Q: A phenylalanine sits between a leucine and a valine in a loop just past a helix, forming a hydrophobic stretch at the site in question. The target is a DUF2922 domain-containing protein from Bombilactobacillus, possibly one domain of it, and the binder is an antibody Fv.

Target: MRVLQLGFKTQSGKKRSLSLKYIDQNLDAATVLQQMQAIAAAKLFVKNNEEIYFEPVSAKYVETKEVPLF

Starting binder: VH: EVQLVESGGGLVQPGGSLRLSCAASGYTIESYFLHWVRQAPGKGLEWIGGILPGFSFSIFSPKFKGRFTISADTSKNTAYLQMNSLRAEDTAVYYCARLDGYGTYDYWGQGTLVTVSS VL: DIQMTQSPSSLSASVGDRVTITCRASSSIRRDRFHWYQQKPGKAPKLLIYSASNLESGVPSRFSGSRSGTDFTLTISSLQPEDFATYYCQQLYSGVTFGQGTKVEIK

Folding the sequences together gives this model.
Amino acid sequence: MRVLQLGFKTQSGKKRSLSLKYIDQNLDAATVLQQMQAIAAAKLFVKNNEEIYFEPVSAKYVETKEVPLF
Amino acid sequence: EVQLVESGGGLVQPGGSLRLSCAASGYTIESYFLHWVRQAPGKGLEWIGGILPGFSFSIFSPKFKGRFTISADTSKNTAYLQMNSLRAEDTAVYYCARLDGYGTYDYWGQGTLVTVSS
Amino acid sequence: DIQMTQSPSSLSASVGDRVTITCRASSSIRRDRFHWYQQKPGKAPKLLIYSASNLESGVPSRFSGSRSGTDFTLTISSLQPEDFATYYCQQLYSGVTFGQGTKVEIK
Repeated sequence: MRVLQLGFKTQSGKKRSLSLKYIDQNLDAATVLQQMQAIAAAKLFVKNNEEIYFEPVSAKYVETKEVPLF
Repeated sequence: EVQLVESGGGLVQPGGSLRLSCAASGYTIESYFLHWVRQAPGKGLEWIGGILPGFSFSIFSPKFKGRFTISADTSKNTAYLQMNSLRAEDTAVYYCARLDGYGTYDYWGQGTLVTVSS
Repeated sequence: DIQMTQSPSSLSASVGDRVTITCRASSSIRRDRFHWYQQKPGKAPKLLIYSASNLESGVPSRFSGSRSGTDFTLTISSLQPEDFATYYCQQLYSGVTFGQGTKVEIK
């Protein structure tokens, strides 16, 4: 199962990610960007007096596979 | 024309559960936060939480965490408020409202009354 | 939590009066995260002023809003019969909190 990892720039310009588990595995880029824009526009996600999901910058599905050598 | 219609209110005994629906028309709910706000009779407005349906991403007032959950079914263009362990103080009119890009509630439903009484 | 304290809780006024309602935030909030709503009996709230001072479309110019520090003010310059309602302030800077409301009654 893949995790959808959403990359944002905070209001101060730092990087912040939001990881979503148990989500549709086939969302396209336009749909994901639209949702990220809705999160940024909501302006409800403040930590240390700055918005943390301020500007969408990236999105990716992440899948981890471990192959033991011994 | 954007419309929100709440349903599922009614009389319930203390300790009971109830699921409210917010059916949307005139837009697709996927990419707009939808919030639940309640108002006890003769009292002010109280925020419960919201959901971004396209991600099933929900947020809550700390007061309601653990007792209430918010979900959505984008194929039915409908959001839900599941209320558990209801108490008399949960008696209120329950509204759903759409959050716009300016952080305002631009459309509200007409509300559905929940009465928690023995 | 950011608490929003409205004053007064209620007032009586005559048509033509200037009415002022104040909402105080318990900590600093951005003005674009503060809004005013009007609610008439049996109806859902209606957006009146957004971002502290901008009138929503269709709202008469007798309504105005301002901010000074943590105090936000709603002013009705000349009260009309249709303005008798309950007014709520709202912040969305940290969670969502409404003031307790101000009921404006005729006479």

How should I read the answers?

A: All structures and effects on binding here are computed from a model of the interface, and none is measured. H: and L: mark the binder's heavy and light chains, each numbered sequentially, and unprefixed residues are the target's. Every candidate is built on the best design so far and compared with it.

Q: What does H:F33L do in CDR-H1?

A: It scores below the starting design and is dropped. Leucine keeps the position hydrophobic without the ring, but neither version has a reliable placement on the target, so contacts cannot explain the difference.

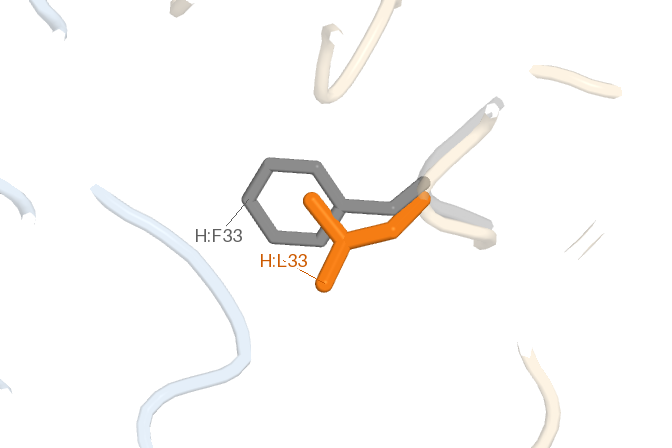
H:F33L, with the old binder overlaid on the new pose and no target residue near enough to draw; close-ups show old side chains gray, new ones orange and target residues blue. Here and below, any dashes link polar atoms that lie close in one sampled model; the text goes by what most predictions agree on, which may be fewer bonds.

Q: And H:G103F in CDR-H3?

A: This also scores below the start and is discarded. A bulky ring replaces glycine and restricts the backbone, though with the binding position still uncertain, no particular clash can be blamed.

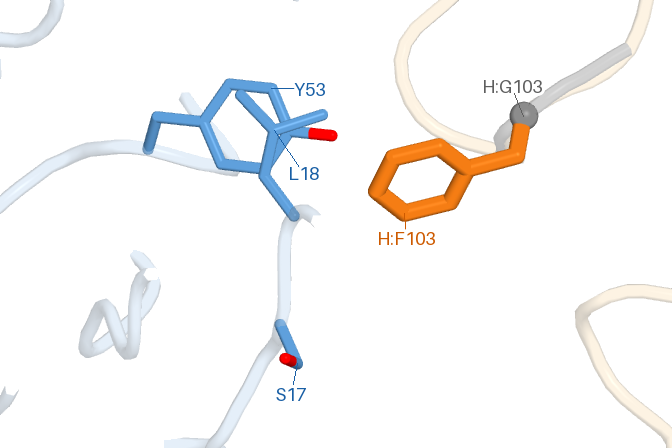
H:G103F near target S17, L18 and Y53, with the old binder overlaid on the new pose.

Q: What about H:F55I in CDR-H2?

A: It scores about level with the start, which stays. Trading the ring for a side chain that branches close to the backbone leaves the docking unresolved.

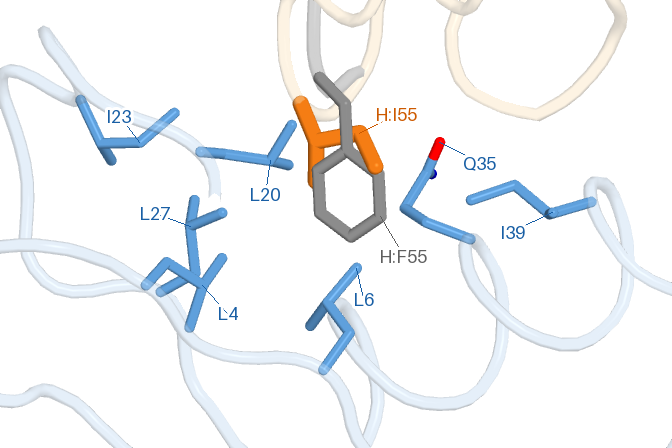
H:F55I with target residues including L20, Q35 and I39.

Q: How does H:F57H/L:D32E/L:Y93R fare?

A: The candidate scores below the start and is set aside. It makes a CDR-H2 ring more polar, lengthens an acid in CDR-L1 and puts a positive charge in CDR-L3. There are no dependable contacts to separate their effects.

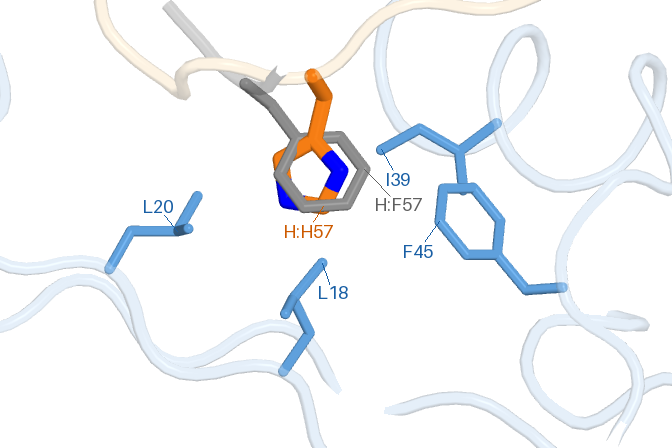
H:F57H with target L18, L20, I39 and F45.

Q: And H:L52R/H:L99F/L:G95S?

A: Again the result is below the start, and nothing is kept. CDR-H2 gains a charge, CDR-H3 a ring and CDR-L3 a hydroxyl, but the placement remains uncertain and the cause cannot be traced.

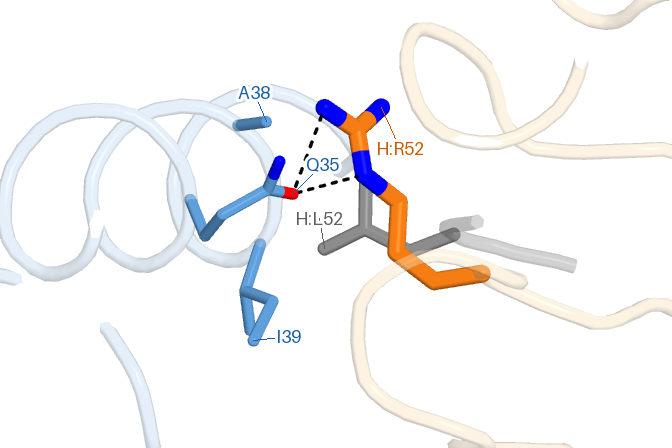
H:L52R with target Q35, A38 and I39.

Q: What happens with H:F55L?

A: It scores above the start and becomes the best design so far. The antibody now has a credible predicted position, with H:L55 resting against L20 on a strand and Q35 on the helix. Leucine is hydrophobic like phenylalanine and isoleucine, so its advantage probably lies in shape: it is smaller than the ring and branches farther from the backbone than isoleucine.

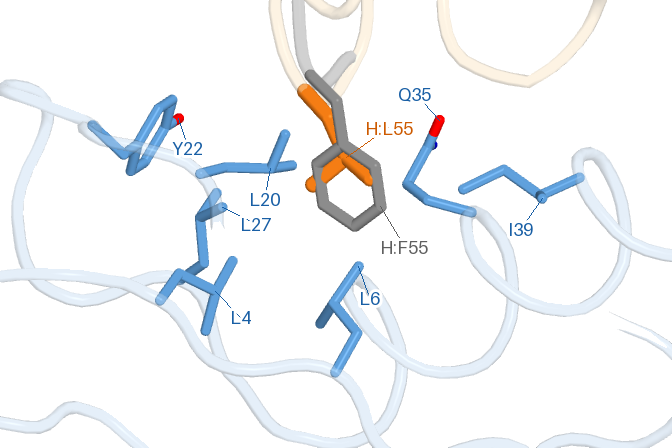
H:F55L with target residues including L20, Q35 and I39.

Q: What does H:L55T do there?

A: It falls far below the best design so far, and leucine stays. The contacts with L20 and Q35 give way to an uncertain placement. Threonine is shorter, partly polar and branched like isoleucine, so it may fill this space poorly.

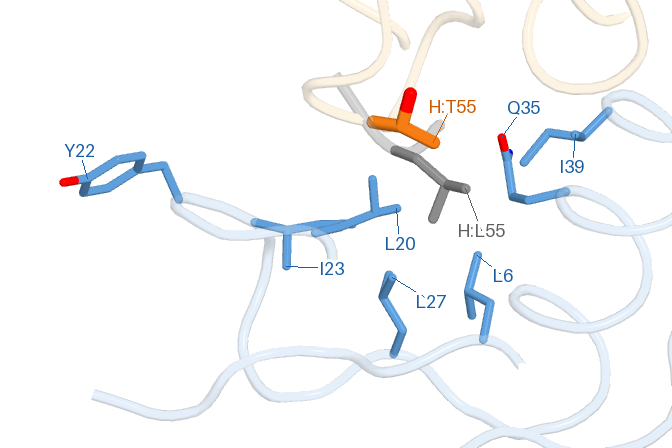
H:L55T with target residues including L20, Q35 and I39.

Q: And H:L55Y?

A: Tyrosine scores far below leucine and is rejected. The model no longer settles on a binding position. Together with the original phenylalanine, this suggests that an aromatic ring is an awkward fit between L20 and Q35.

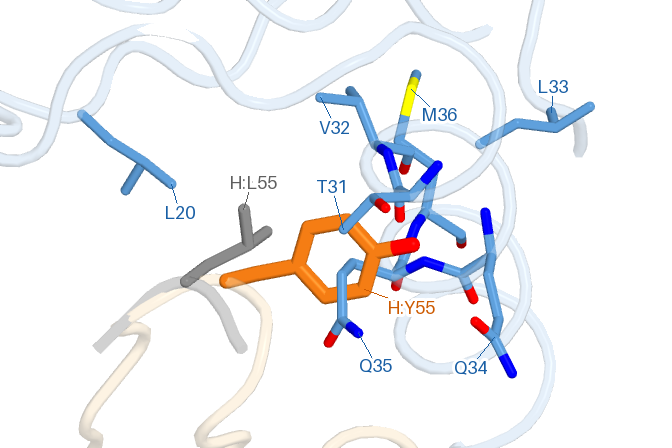
H:L55Y overlaid on the earlier design's pose, near target residues including L20, Q34 and Q35.

Q: What about H:L52S, also in CDR-H2?

A: It scores far below the best design so far and is dropped. H:L52 lies along the helix against Q35, A38 and I39, whereas the serine version has no reliable docking. A small hydroxyl side chain probably cannot cover that largely nonpolar surface.

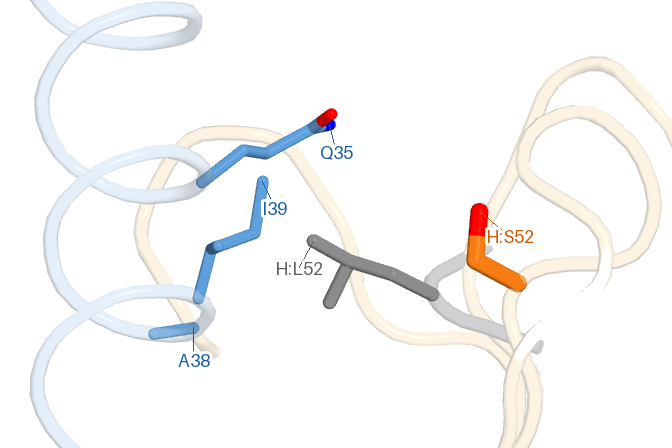
H:L52S with target Q35, A38 and I39.

Q: How does L:Y93D fare in CDR-L3?

A: The two designs score about the same, and tyrosine is retained. L:Y93 leans on V46 and hydrogen-bonds to N49, while aspartate only grazes V46. H:L99 also loses its contact with L44. These losses cost surprisingly little, which suggests that this edge of the interface is forgiving.

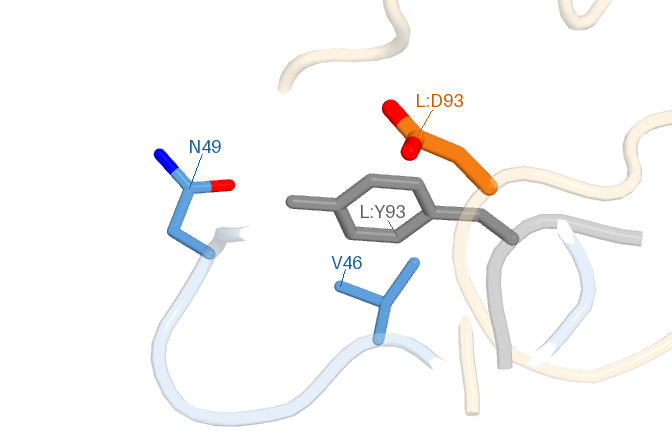
L:Y93D with target V46 and N49.

Q: What does H:L55N give?

A: A score far below the best design so far, so leucine remains. The placement against L20 and Q35 becomes uncertain. Asparagine has roughly leucine's outline but ends in a polar amide, which implies that this spot needs hydrophobicity as well as shape.

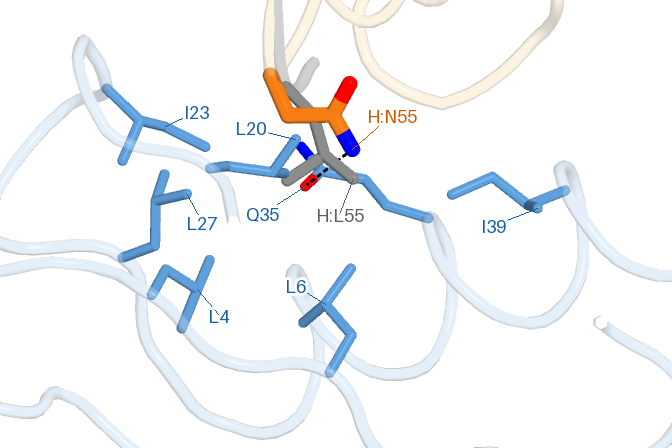
H:L55N with target residues including L20, Q35 and I39.

Q: And H:F33L/H:I59A?

A: The pair scores far below the best design so far and is discarded. Beforehand, H:F33 meets I39, A42 and F45, and H:I59 of CDR-H2 also presses against F45. Afterwards there is no dependable pose. Both changes remove hydrophobic bulk around F45, a plausible cause. H:F33L was unfavorable alone in the starting design, but their shares here are unknown.

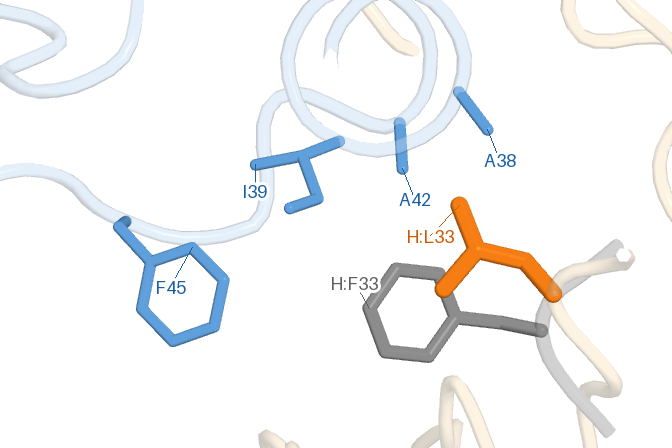
H:F33L with target A38, I39, A42 and F45.

Q: What about H:L55G/L:L92F?

A: This candidate lands far below the best design so far and is not kept. Glycine removes the side chain that met L20 and Q35, while phenylalanine enlarges the CDR-L3 residue touching L44, and the docking becomes unreliable. Other replacements of H:L55 make glycine a suspect, but the ring may contribute too.

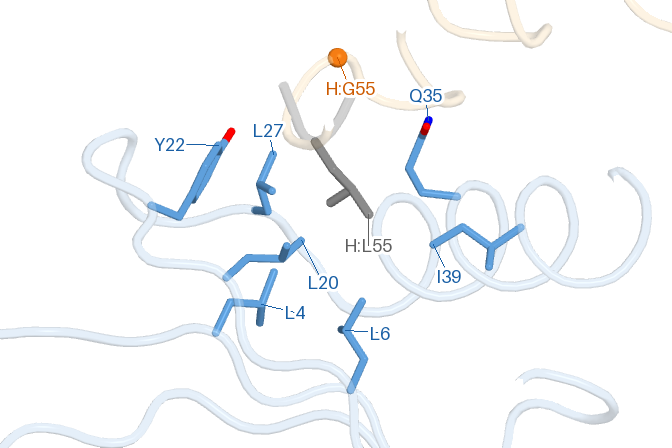
H:L55G overlaid on the earlier design's pose, near target residues including L20, Q35 and I39.

Q: How does H:G101N/L:L92T do?

A: It scores above the best design so far, and both changes are carried forward. In CDR-H3, glycine only brushed A41, whereas asparagine sits against it more fully. L:T92 keeps the L44 contact with a smaller, more polar side chain. Better coverage of the helix end may help, though neither change is tested alone.

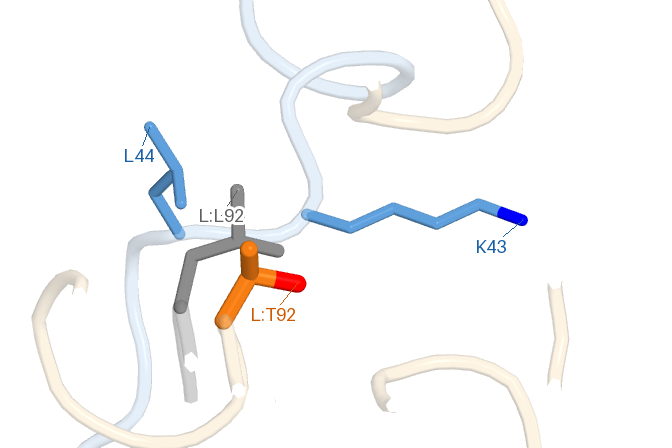
L:L92T with target K43 and L44.

Q: And H:Y102K in CDR-H3?

A: Lysine scores above tyrosine, making this the best design so far. The ring made only glancing contact with A41 and K43, and lysine merely skims K43. The contacts do not explain the gain, especially as both lysines are positively charged.

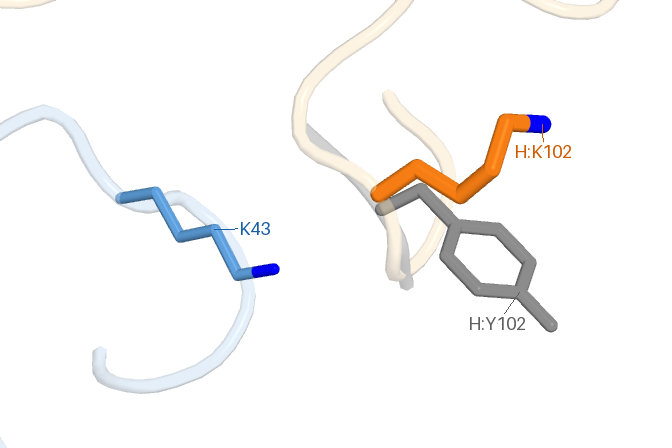
H:Y102K with target K43.

Q: What does H:F57L do?

A: It scores below the best design so far, so phenylalanine stays. The ring spans L18 and L20 on the strand, I39 on the helix and F45 in the loop, while leucine reaches only I39. This broad hydrophobic patch seems to need the larger side chain. L:R33 also ends up near the like-charged K43, which may add to the cost.

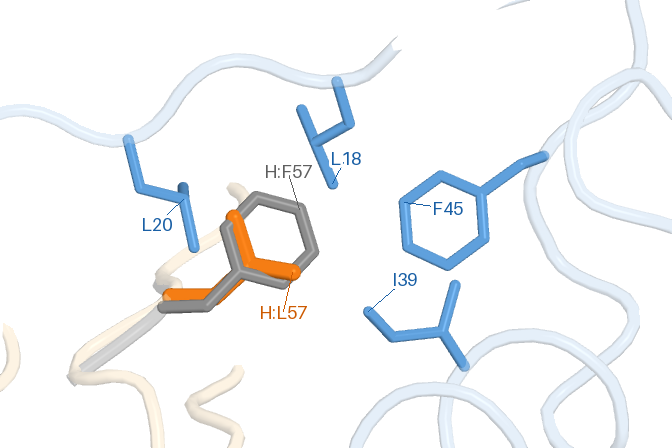
H:F57L with target L18, L20, I39 and F45.

Q: What about H:N101Y/L:R33N/L:G95K?

A: It scores roughly level with the best design so far and is not adopted. H:N101 by now only grazes A41 and K43, and tyrosine makes firmer contact with A41. In CDR-L1, asparagine keeps arginine's hydrogen bond to the K43 backbone but loses its packing against K43 and E51 and its salt bridge to E51. L:R30 forms a salt bridge with E51 instead. L:K95 has no consistent contact where glycine brushed L44. Gains and losses may cancel.

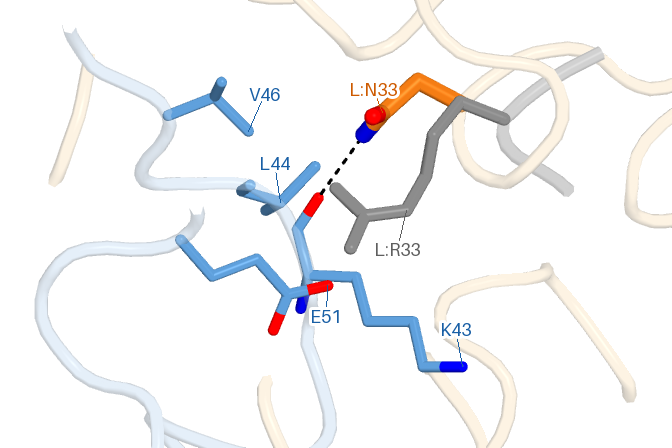
L:R33N with target K43, L44, V46 and E51.

Q: And H:S31L/H:L99M/L:R33H?

A: The candidate scores above the best design so far, and all three changes are kept. In CDR-H1, leucine gives up serine's hydrogen bonds to Q34 and Q35 and lies against both glutamines. Flexible H:M99 reaches L44 as well as A42, where leucine met only A42. L:H33 retains the packing and backbone hydrogen bond at K43, and replaces the salt bridge to E51 with a hydrogen bond.

Elsewhere, H:F33 gains contact with A38, H:G103 forms a backbone-to-backbone hydrogen bond with A41, and L:R30 bonds to the N49 backbone. A closer overall fit is plausible, but no single change can take the credit.

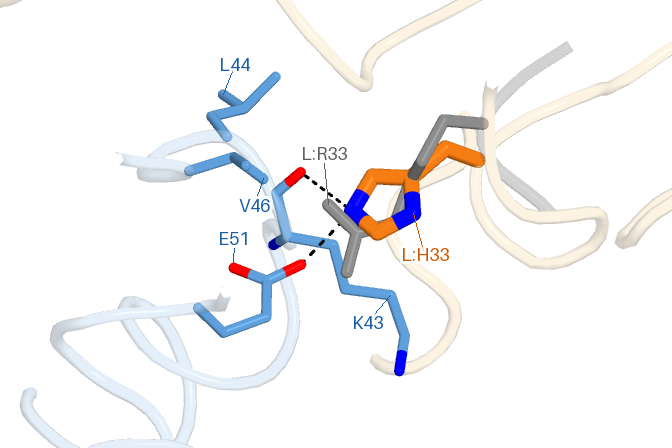
L:R33H with target K43, L44, V46 and E51.

Q: Which design comes out best overall?

A: That last candidate, which carries H:S31L/H:F55L/H:L99M/H:G101N/H:Y102K/L:R33H/L:L92T. It scores far above the start, although its predicted interface is only moderately certain.

Final binder: VH: EVQLVESGGGLVQPGGSLRLSCAASGYTIELYFLHWVRQAPGKGLEWIGGILPGLSFSIFSPKFKGRFTISADTSKNTAYLQMNSLRAEDTAVYYCARMDNKGTYDYWGQGTLVTVSS VL: DIQMTQSPSSLSASVGDRVTITCRASSSIRRDHFHWYQQKPGKAPKLLIYSASNLESGVPSRFSGSRSGTDFTLTISSLQPEDFATYYCQQTYSGVTFGQGTKVEIK

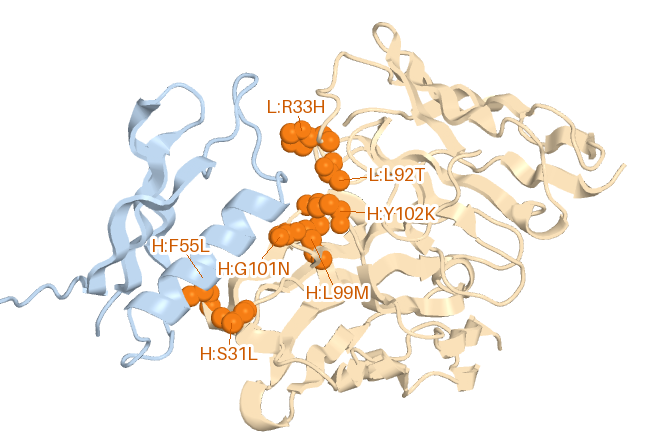
The whole final complex, with the target pale blue, the binder pale orange and side chains that differ from the start as orange spheres.

Q: What does this target want from a binder?

A: The predictions favor hydrophobic cover across the helix, the neighboring strand and F45, mainly from the heavy chain. The clearest preferences are leucine at H:55 against L20 and Q35, leucine at H:52 along the helix, and phenylalanine at H:57 spanning L18, L20, I39 and F45. With less direct evidence, they favor keeping H:F33 over A38, I39 and A42, and H:I59 against F45. H:L31, H:M99 and L:T92 extend the cover to Q34 and L44, though each arrives with other changes.

Along the loops, the favored design uses polar partners: L:D32 forms a salt bridge with K43, L:H33 bonds to the K43 backbone and E51, and L:R30 bonds to Q11 and the N49 backbone. L:Y93 meets V46 and N49 but appears replaceable. In CDR-H3, glycine suits H:103, whose backbone bonds to A41, and lysine is preferred to tyrosine at H:102 for unclear reasons.

The predictions argue against aromatic, polar or β-branched residues at H:55, a small polar residue at H:52, and trimming the hydrophobic side chains around I39 and F45.